# Editing a minibinder against a bacterial DUF3990 domain-containing protein

An exposed strand edge poses a double chemical problem. Its backbone needs hydrogen-bond partners to replace water, while the surrounding side chains, here a mixture of aromatic, aliphatic and polar groups, need a complementary surface. A 75-residue minibinder met such a site on a bacterial DUF3990 domain-containing protein, pairing its first strand with the edge and laying its first helix alongside.

Target sequence: MTSFQRLDYQRTIIGYHGCDKAVAAEVLQNHQHLRPSENTYDWLGKGVYFWEHAPRRALEFAHEQKRRGKVEEPAVLGAYIHLGRCFDLTDVEHTRQLGVAYGDFSDIISEEGRSVPVNRAAAYDDHDLLLRELDCALINWYMGQLDSGVEDTYDYQTLRGVFQEGAAAFSGSKIREKSHIQICVRDPQCVIGYFLPTTHFGEGGGNE

Starting binder: MSENRPKIELWFNFPGRDPEEALRQFLELLRQEGHFADEAEASFTGAEESEVEKLREIFKEFGYKEVTIKLVKER

Computed backbone of the complex, before any changes:
């Protein structure tokens, strides 16, 4: 395997995590990192997920989770994230690496007599294929290959993806109403601060 | 009646980093993102007792009037 130079992003960003108020309190009061997501359909594999500079989207997600019975009291937790060695999908070198990795991955799966996972719809009208089992499996496999199985060693500490999601914002548009940037943090040391937002970009102060 | 001043609650965890430089960068980003406050309740993992007054001074440079600092032991 040829090792390519990893860019160390000297960028620190604010990300937002929609969650239960109890989860945000546990992080801030008990000084514990957020737990990683390990679903087989996560868009950037295993890690802790944040919206890059999208607090309203994080809050809306928390409200949706309340409607689904997964969150009792919606909240947004802010995070100060150093991207470090970031596998950024806007970098063509990284998408080229995934293309090459897929060849090796699919060969191994076929030799084992198994089917390569597929990205699939969460519901009959899901044209975005919200359950991204192929992408998740490939990314997790590739990250594992780069780490060489060494525990708590991260060749890439974070991943970043720019995604289109949702319907056209207006008739005929290529602007999608839920487009966003996801940060997946693999190495918890990349989150160097957590905070509870003091304002919610509008009328948020009325219920103090 | 007088309302409570806006307060920010945070936990800062910076193993292996200069805490003064990291805090300044963090507070500048908070300001740029519109998270204004007059008071801070801040927990620091990896800071030493001897650094508390400098950290407090940095908050004051950014306009915080009341700062509560708690040191959190690693592990």
């Amino acid at each position: 395997m040829t090792s390519f130079q990893r860019l160390d992003y000297q960028r620190t960003i604010i990300g937002y995590h929609g969650c239960d108020k109890a989860v945000a309190a546990e992080v801030l009061q008990n000084h514990q990192h957020l737990r990683p997501s390990e679903n087989t359909y996560d868009w950037l594999g295993k890690g802790v997920y944040f919206w890059e500079h999208a607090p309203r989207r994080a809050l809306e997600f928390a409200h949706e989770q309340k409607r689904r019975g997964k969150v009792e009291e919606p909240a947004v937790l802010g995070a100060y994230i150093h991207l470090g060695r970031c596998f950024d999908l806007t970098d063509v070198e990284h998408t080229r690496q995934l293309g090459v990795a897929y060849g090796d991955f699919s060969d191994i799966i076929s030799e084992e007599g198994r089917s390569v996972p597929v990205n699939r719809a969460a519901a009959y009208d899901d044209h975005d294929l919200l359950l991204r089992e192929l992408d998740c499996a490939l990314i997790n496999w590739y990250m594992g290959q780069l780490d060489s199985g060494v525990e708590d060693t991260y060749d890439y500490q974070t991943l970043r993806g720019v995604f289109q999601e949702g319907a056209a914002a207006f008739s005929g548009s290529k602007i999608r109403e839920k487009s966003h940037i996801q940060i997946c943090v693999r190495d918890p040391q990349c989150v160097i601060g957590y905070f509870l937002p003091t304002t919610h970009f509008g009328e948020g102060g009325g219920n103090e | 009646m007088s309302e409570n001043r806006p307060k920010i609650e945070l936990w800062f965890n910076f193993p292996g980093r200069d805490p003064e430089e990291a805090l300044r960068q963090f507070l500048e980003l908070l300001r740029q993102e519109g998270h204004f406050a007059d008071e801070a309740e801040a927990s620091f993992t990896g800071a030493e007792e001897s650094e508390v007054e400098k950290l407090r001074e940095i908050f004051k440079e950014f306009g915080y009037k009341e700062v509560t600092i708690k040191l959190v032991k690693e592990r």

All structures and effects on binding were computed, not measured. Each trial edited the parent sequence, meaning the best design up to that point. Target residues are labelled as such, and all others belong to the binder.

## Trial 1: W11N and F26A

With W11N and F26A, the binder was predicted to perform like the parent sequence, which was retained. On the first strand, W11 had touched target V27, H31, Q32, H33 and Y194. Asparagine covered less but hydrogen-bonded to the backbone of target V27, L28 and Y194. In the helix, A26 kept target Y80 and lost target F195. The new bonds may have offset the lost surface.

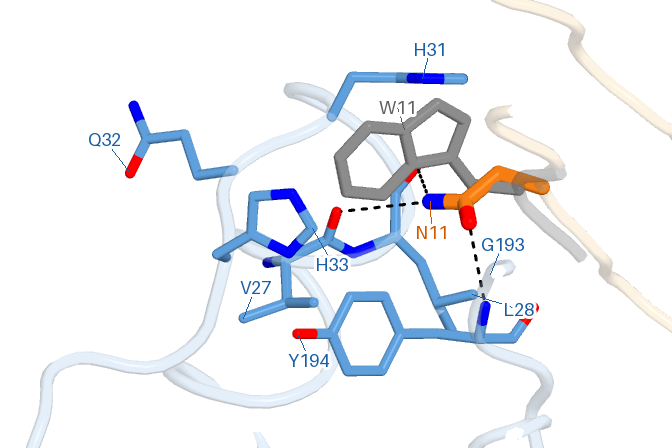
W11N is shown near target V27, L28, H31 and Y194, with the old side chain gray, the new one orange and target residues blue. Dashes in these pictures mark polar contacts in a single prediction; a bond that most other predictions lack is treated as absent in the text.

## Trial 2: L30Q and G34N

The L30Q, G34N variant was expected to bind more weakly than the parent sequence. Helix position 30 still met target F195, but a polar amide probably suited that ring less than leucine had. Loop residue G34 had only grazed target T199, and asparagine found no lasting partner.

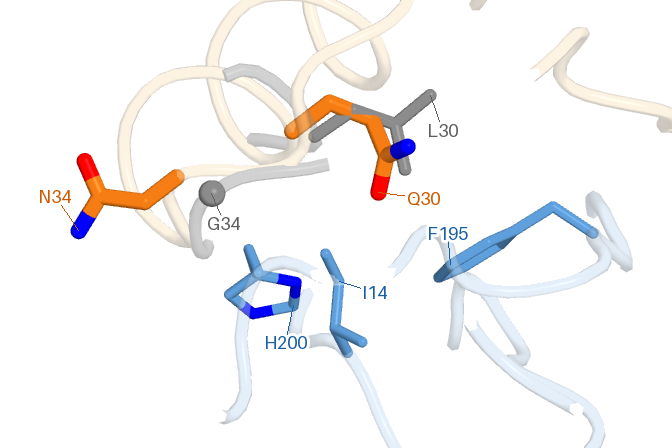
L30Q and G34N are shown with target I14, F195 and H200.

## Trial 3: E9L and L10Q

The pair E9L and L10Q roughly matched the parent sequence in predicted binding and was not kept. L9 preserved the backbone bond to target L196 and added nonpolar contact with it, while Q10 largely gave up leucine's contact with target F195. A gain and a loss may have cancelled.

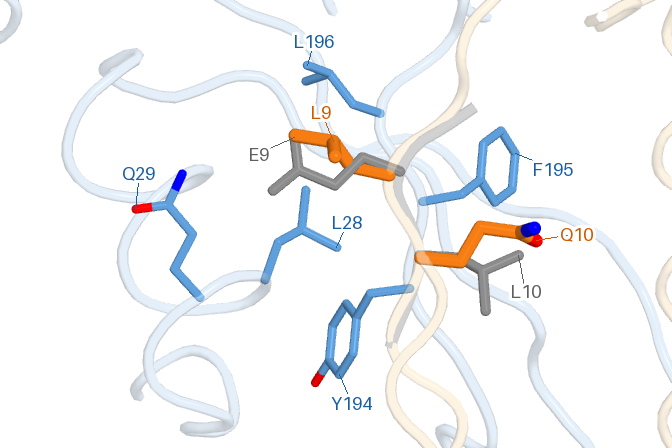
E9L and L10Q are shown with target L28, Y194, F195 and L196.

## Trial 4: E9A and E33R

Predicted binding strength with E9A and E33R was lower than for the parent sequence. A9 kept the strand pairing. Helix residue E33 had hydrogen-bonded to target Y16 and H53, and arginine retained only the histidine bond. A carboxylate, able to accept a bond from the tyrosine hydroxyl, plausibly fitted better.

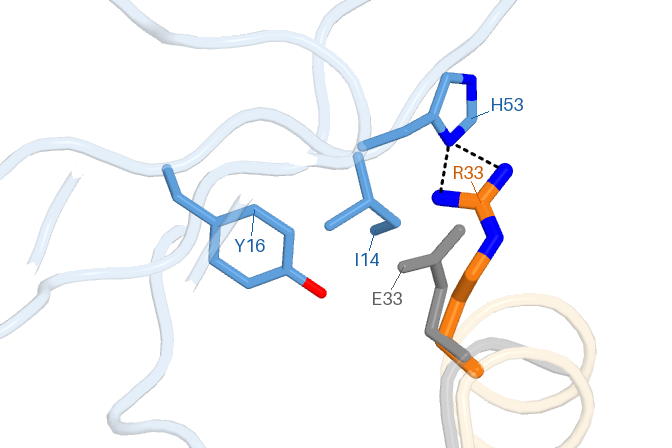
E33R is shown with target I14, Y16 and H53.

## Trial 5: E9G and F26Y

For E9G with F26Y, computed binding was far weaker than that of the parent sequence. Y26 stayed against target Y80 but exchanged target F195 for target I192, perhaps to accommodate its hydroxyl. G9 kept its backbone bond, although glycine's flexibility can destabilize a strand. Either edit could have contributed.

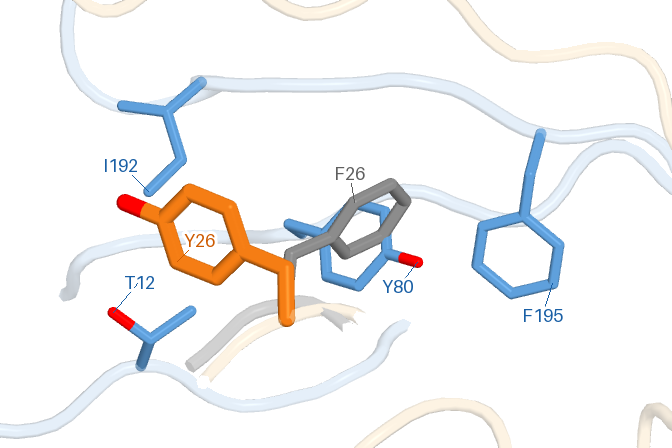
F26Y is shown with target Y80, I192 and F195.

## Trial 6: E9W and F12L

With E9W and F12L, the binder was predicted to outperform the parent sequence, and both edits were carried forward. Glutamate had offered only a backbone bond. Tryptophan kept it and spread across target A25, L28, Q29 and L196, while strand position 12 still touched target Y80. Burial of the broad indole ring was a likely explanation, though the edits were not separated.

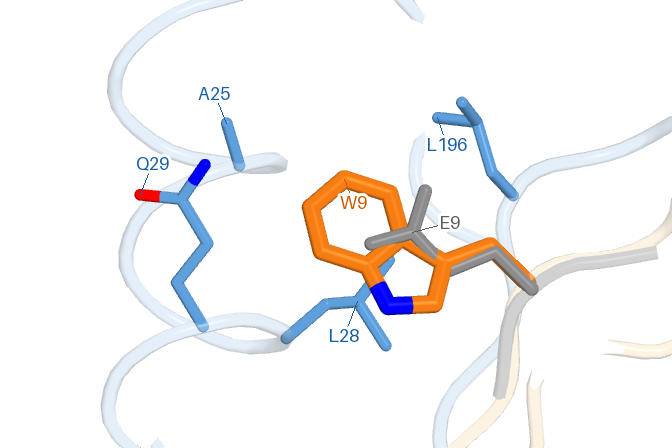
E9W is shown with target A25, L28, Q29 and L196.

## Trial 7: I8N and R17N

The I8N, R17N variant was expected to bind less tightly than the parent sequence. Strand residue I8 had rested against target F195 and T198, and loop residue R17 against target H82 and I192. The asparagines, probably too polar at one site and too short at the other, surrendered nearly all of this contact.

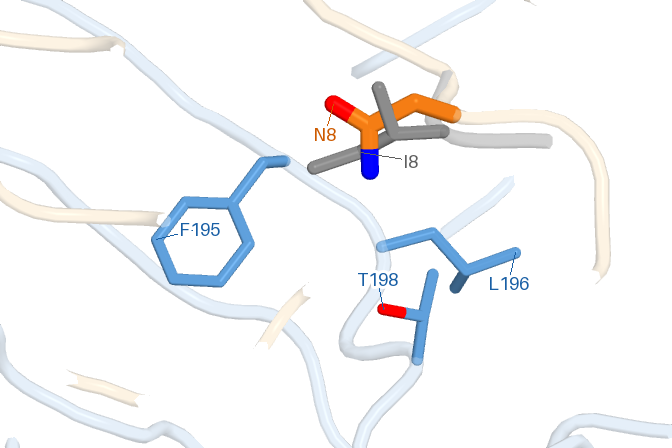
I8N is shown with target F195, L196 and T198.

## Trial 8: H35F and V72N

The pair H35F and V72N fell below the parent sequence in predicted binding. In the loop, phenylalanine stayed against target Y16, F195 and P197 but could not reproduce histidine's hydrogen bond to that tyrosine. Neighbouring F36 also lost its backbone bond to target T198. These losses may have outweighed a new bond from N72, on the third strand, to target H31.

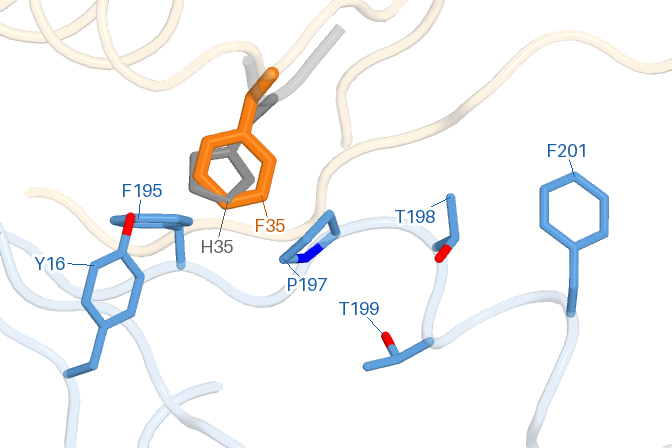
H35F is shown with target Y16, F195, P197 and F201.

## Trial 9: L29F and H35S

Modelled binding strength with L29F and H35S was far lower than for the parent sequence. Serine bonded to the backbone of target T198 but abandoned histidine's contacts, including the bond to target Y16. In the helix, F29 touched target T12, I14 and Y80 as leucine had, though its bulk may have disturbed the fit: L12 and A22 both lost interactions with target Y80.

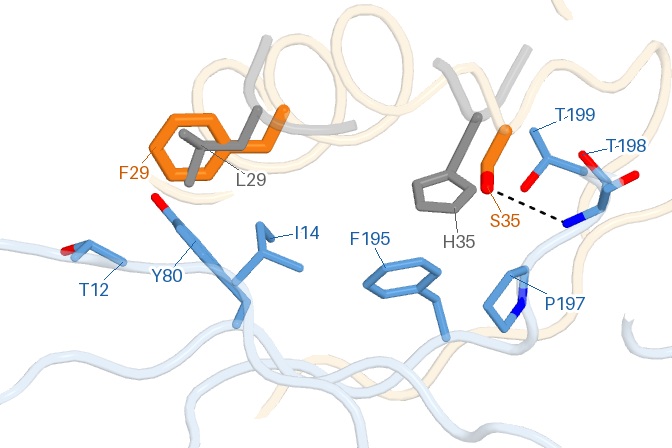
H35S and L29F are shown with target I14, Y80, F195 and T198.

## Trial 10: Q25E and F36P

For Q25E with F36P, computed binding was on par with the parent sequence, which stayed in place. Helix position 25 still hydrogen-bonded to target Y80. Position 36 held target T198 through its backbone, which may explain why proline was tolerated.

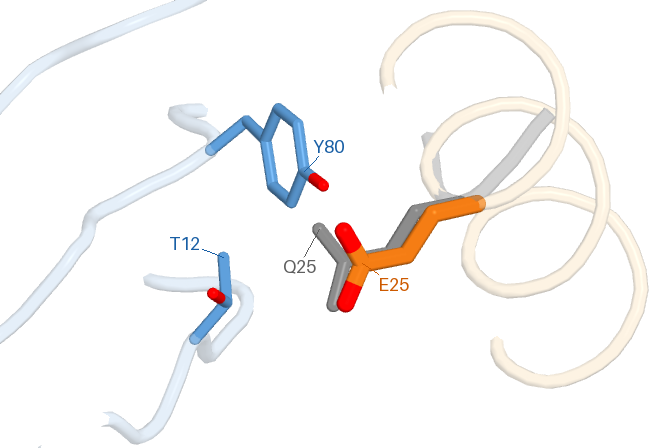
Q25E is shown with target T12 and Y80.

## Trial 11: Q25H and H35N

With Q25H and H35N, the binder was predicted to surpass the parent sequence, and both edits were kept. H25 preserved glutamine's contact with target T12 and its bond to target Y80, and also reached target Y9. N35 traded histidine's contacts for a bond to the backbone of target T198. Elsewhere, F14 gained target Y80 and I192, while W9 lost target A25, L28 and Q29. A polar ring may have suited the two tyrosines, but neither edit could be credited alone.

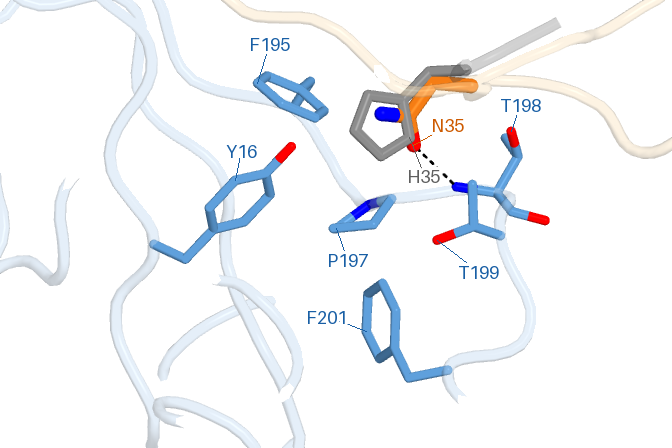
H35N is shown with target Y16, F195, P197 and T198.

## Trial 12: I8W and A22L

The I8W, A22L variant was expected to bind more weakly than the parent sequence. W8 reached only isoleucine's partners, target F195 and T198. In the helix, L22 touched target Y80 and I192 but lost alanine's backbone bonds to target Y9 and Y80. The added bulk may have hindered close seating.

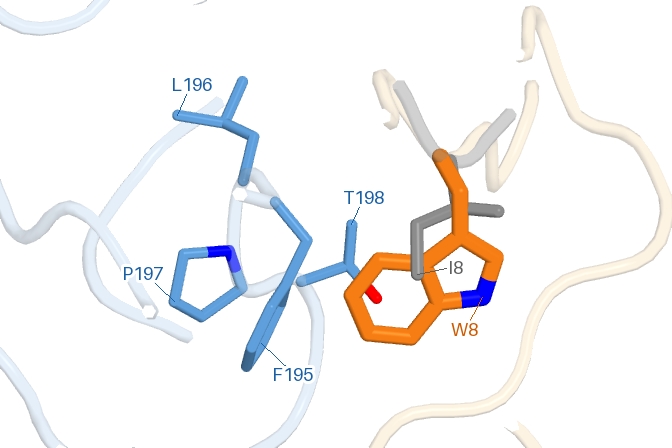
I8W is shown with target F195, L196, P197 and T198.

## Trial 13: W9S and L29G

The pair W9S and L29G fell far below the parent sequence in predicted binding. S9 kept the backbone bond to target L196, tryptophan's only steady contact in this parent. L29 had covered target I14 and Y80, whereas glycine merely brushed the isoleucine. Removing that side chain probably left a hydrophobic gap and loosened the helix.

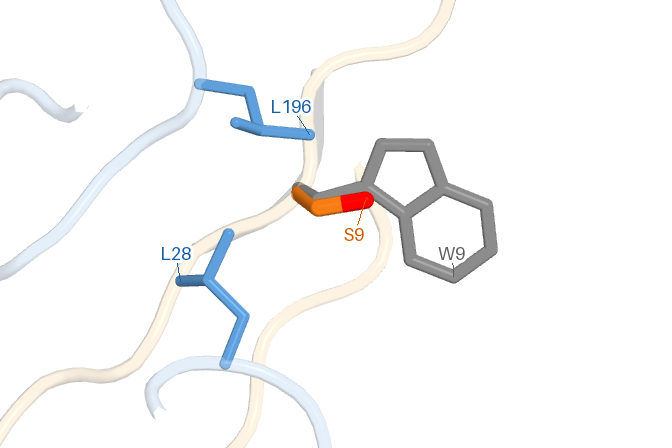
W9S is shown with target L28 and L196.

## Trial 14: W9L and F26M

Predicted binding strength with W9L and F26M was lower than for the parent sequence. L9 added side-chain contact with target L196. M26 kept target Y80 and F195 but exchanged target I14 for target G193. A flexible chain may have filled this aromatic patch less well than a ring, though losing tryptophan could also have mattered.

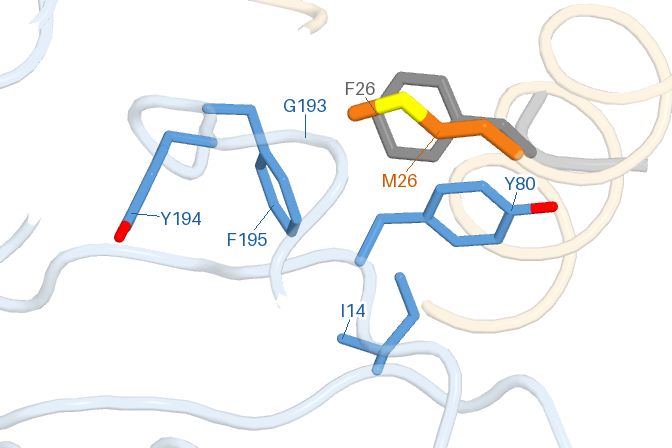
F26M is shown with target I14, Y80, G193 and F195.

## Trial 15: P15K and A22T

For P15K with A22T, computed binding was stronger than that of the parent sequence, and both edits were adopted. Loop position 15 went from grazing target I192 to grazing target Q189. T22 lost alanine's backbone bonds and only skimmed target Y80 and I192. These local contacts did not explain the gain, although W9 did recover target A25, L28 and Q29.

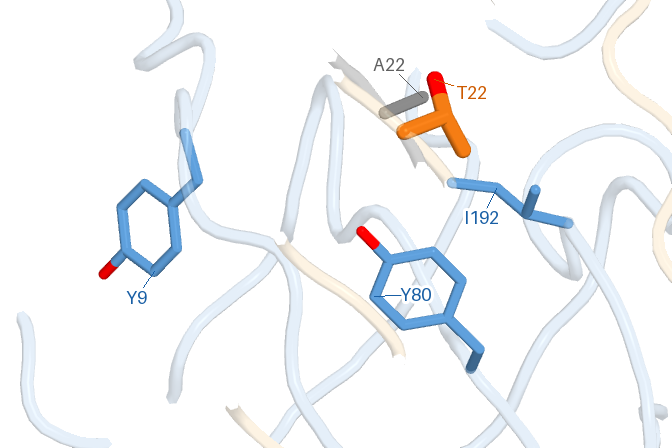
A22T is shown with target Y9, Y80 and I192.

## Trial 16: I8H and L12M

With I8H and L12M, the binder was predicted to perform like the parent sequence, so neither edit was kept. H8 lost isoleucine's contact with target F195, while M12 retained target G193 and added target Y80, possibly compensating.

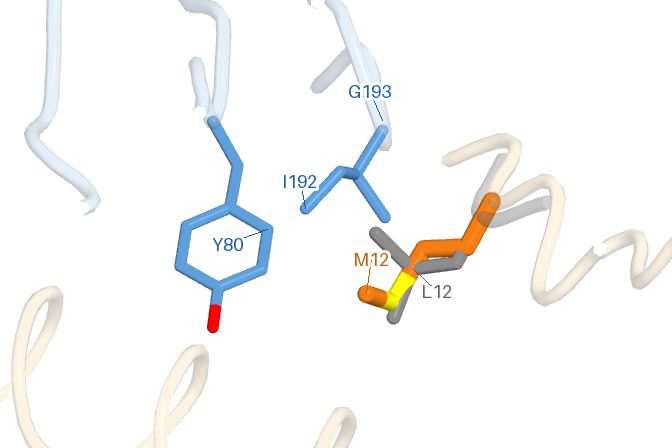
L12M is shown with target Y80, I192 and G193.

## The resulting design

The best design came from trial 15 and carried E9W, F12L, P15K, A22T, Q25H and H35N. It was predicted to bind far better than the start, with a confidently modelled interface.

Final binder: MSENRPKIWLWLNFKGRDPEETLRHFLELLRQEGNFADEAEASFTGAEESEVEKLREIFKEFGYKEVTIKLVKER

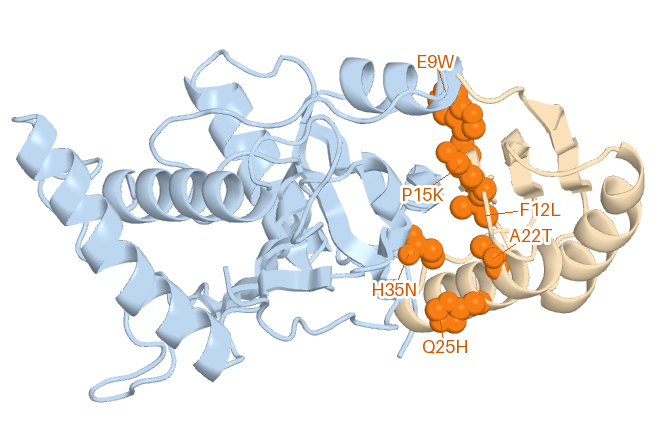
The final complex is shown with the target pale blue, the binder pale orange and side chains that differ from the start as orange spheres.

## What this target wanted from a binder

The predictions favored a strand paired through binder positions 9, 11 and 13 with the backbone of target L196, Y194 and I192. Tryptophan suited position 9, within reach of target L28. Hydrophobic I8, L10, F26, L29 and L30 covered the patch formed by target I14, Y80 and F195. Around it, the favored side chains were polar: H25 for target Y80, E33 for target Y16 and H53, and N35 for target Y16 and T198 in the final model.

Because edits came in pairs, the warnings remained tentative. The predictions disfavored variants with glycine at 9 or 29, phenylalanine at 29, tyrosine or methionine at 26, arginine at 33, phenylalanine or serine at 35, amides at 8, 17 or 30, or large side chains at both 8 and 22.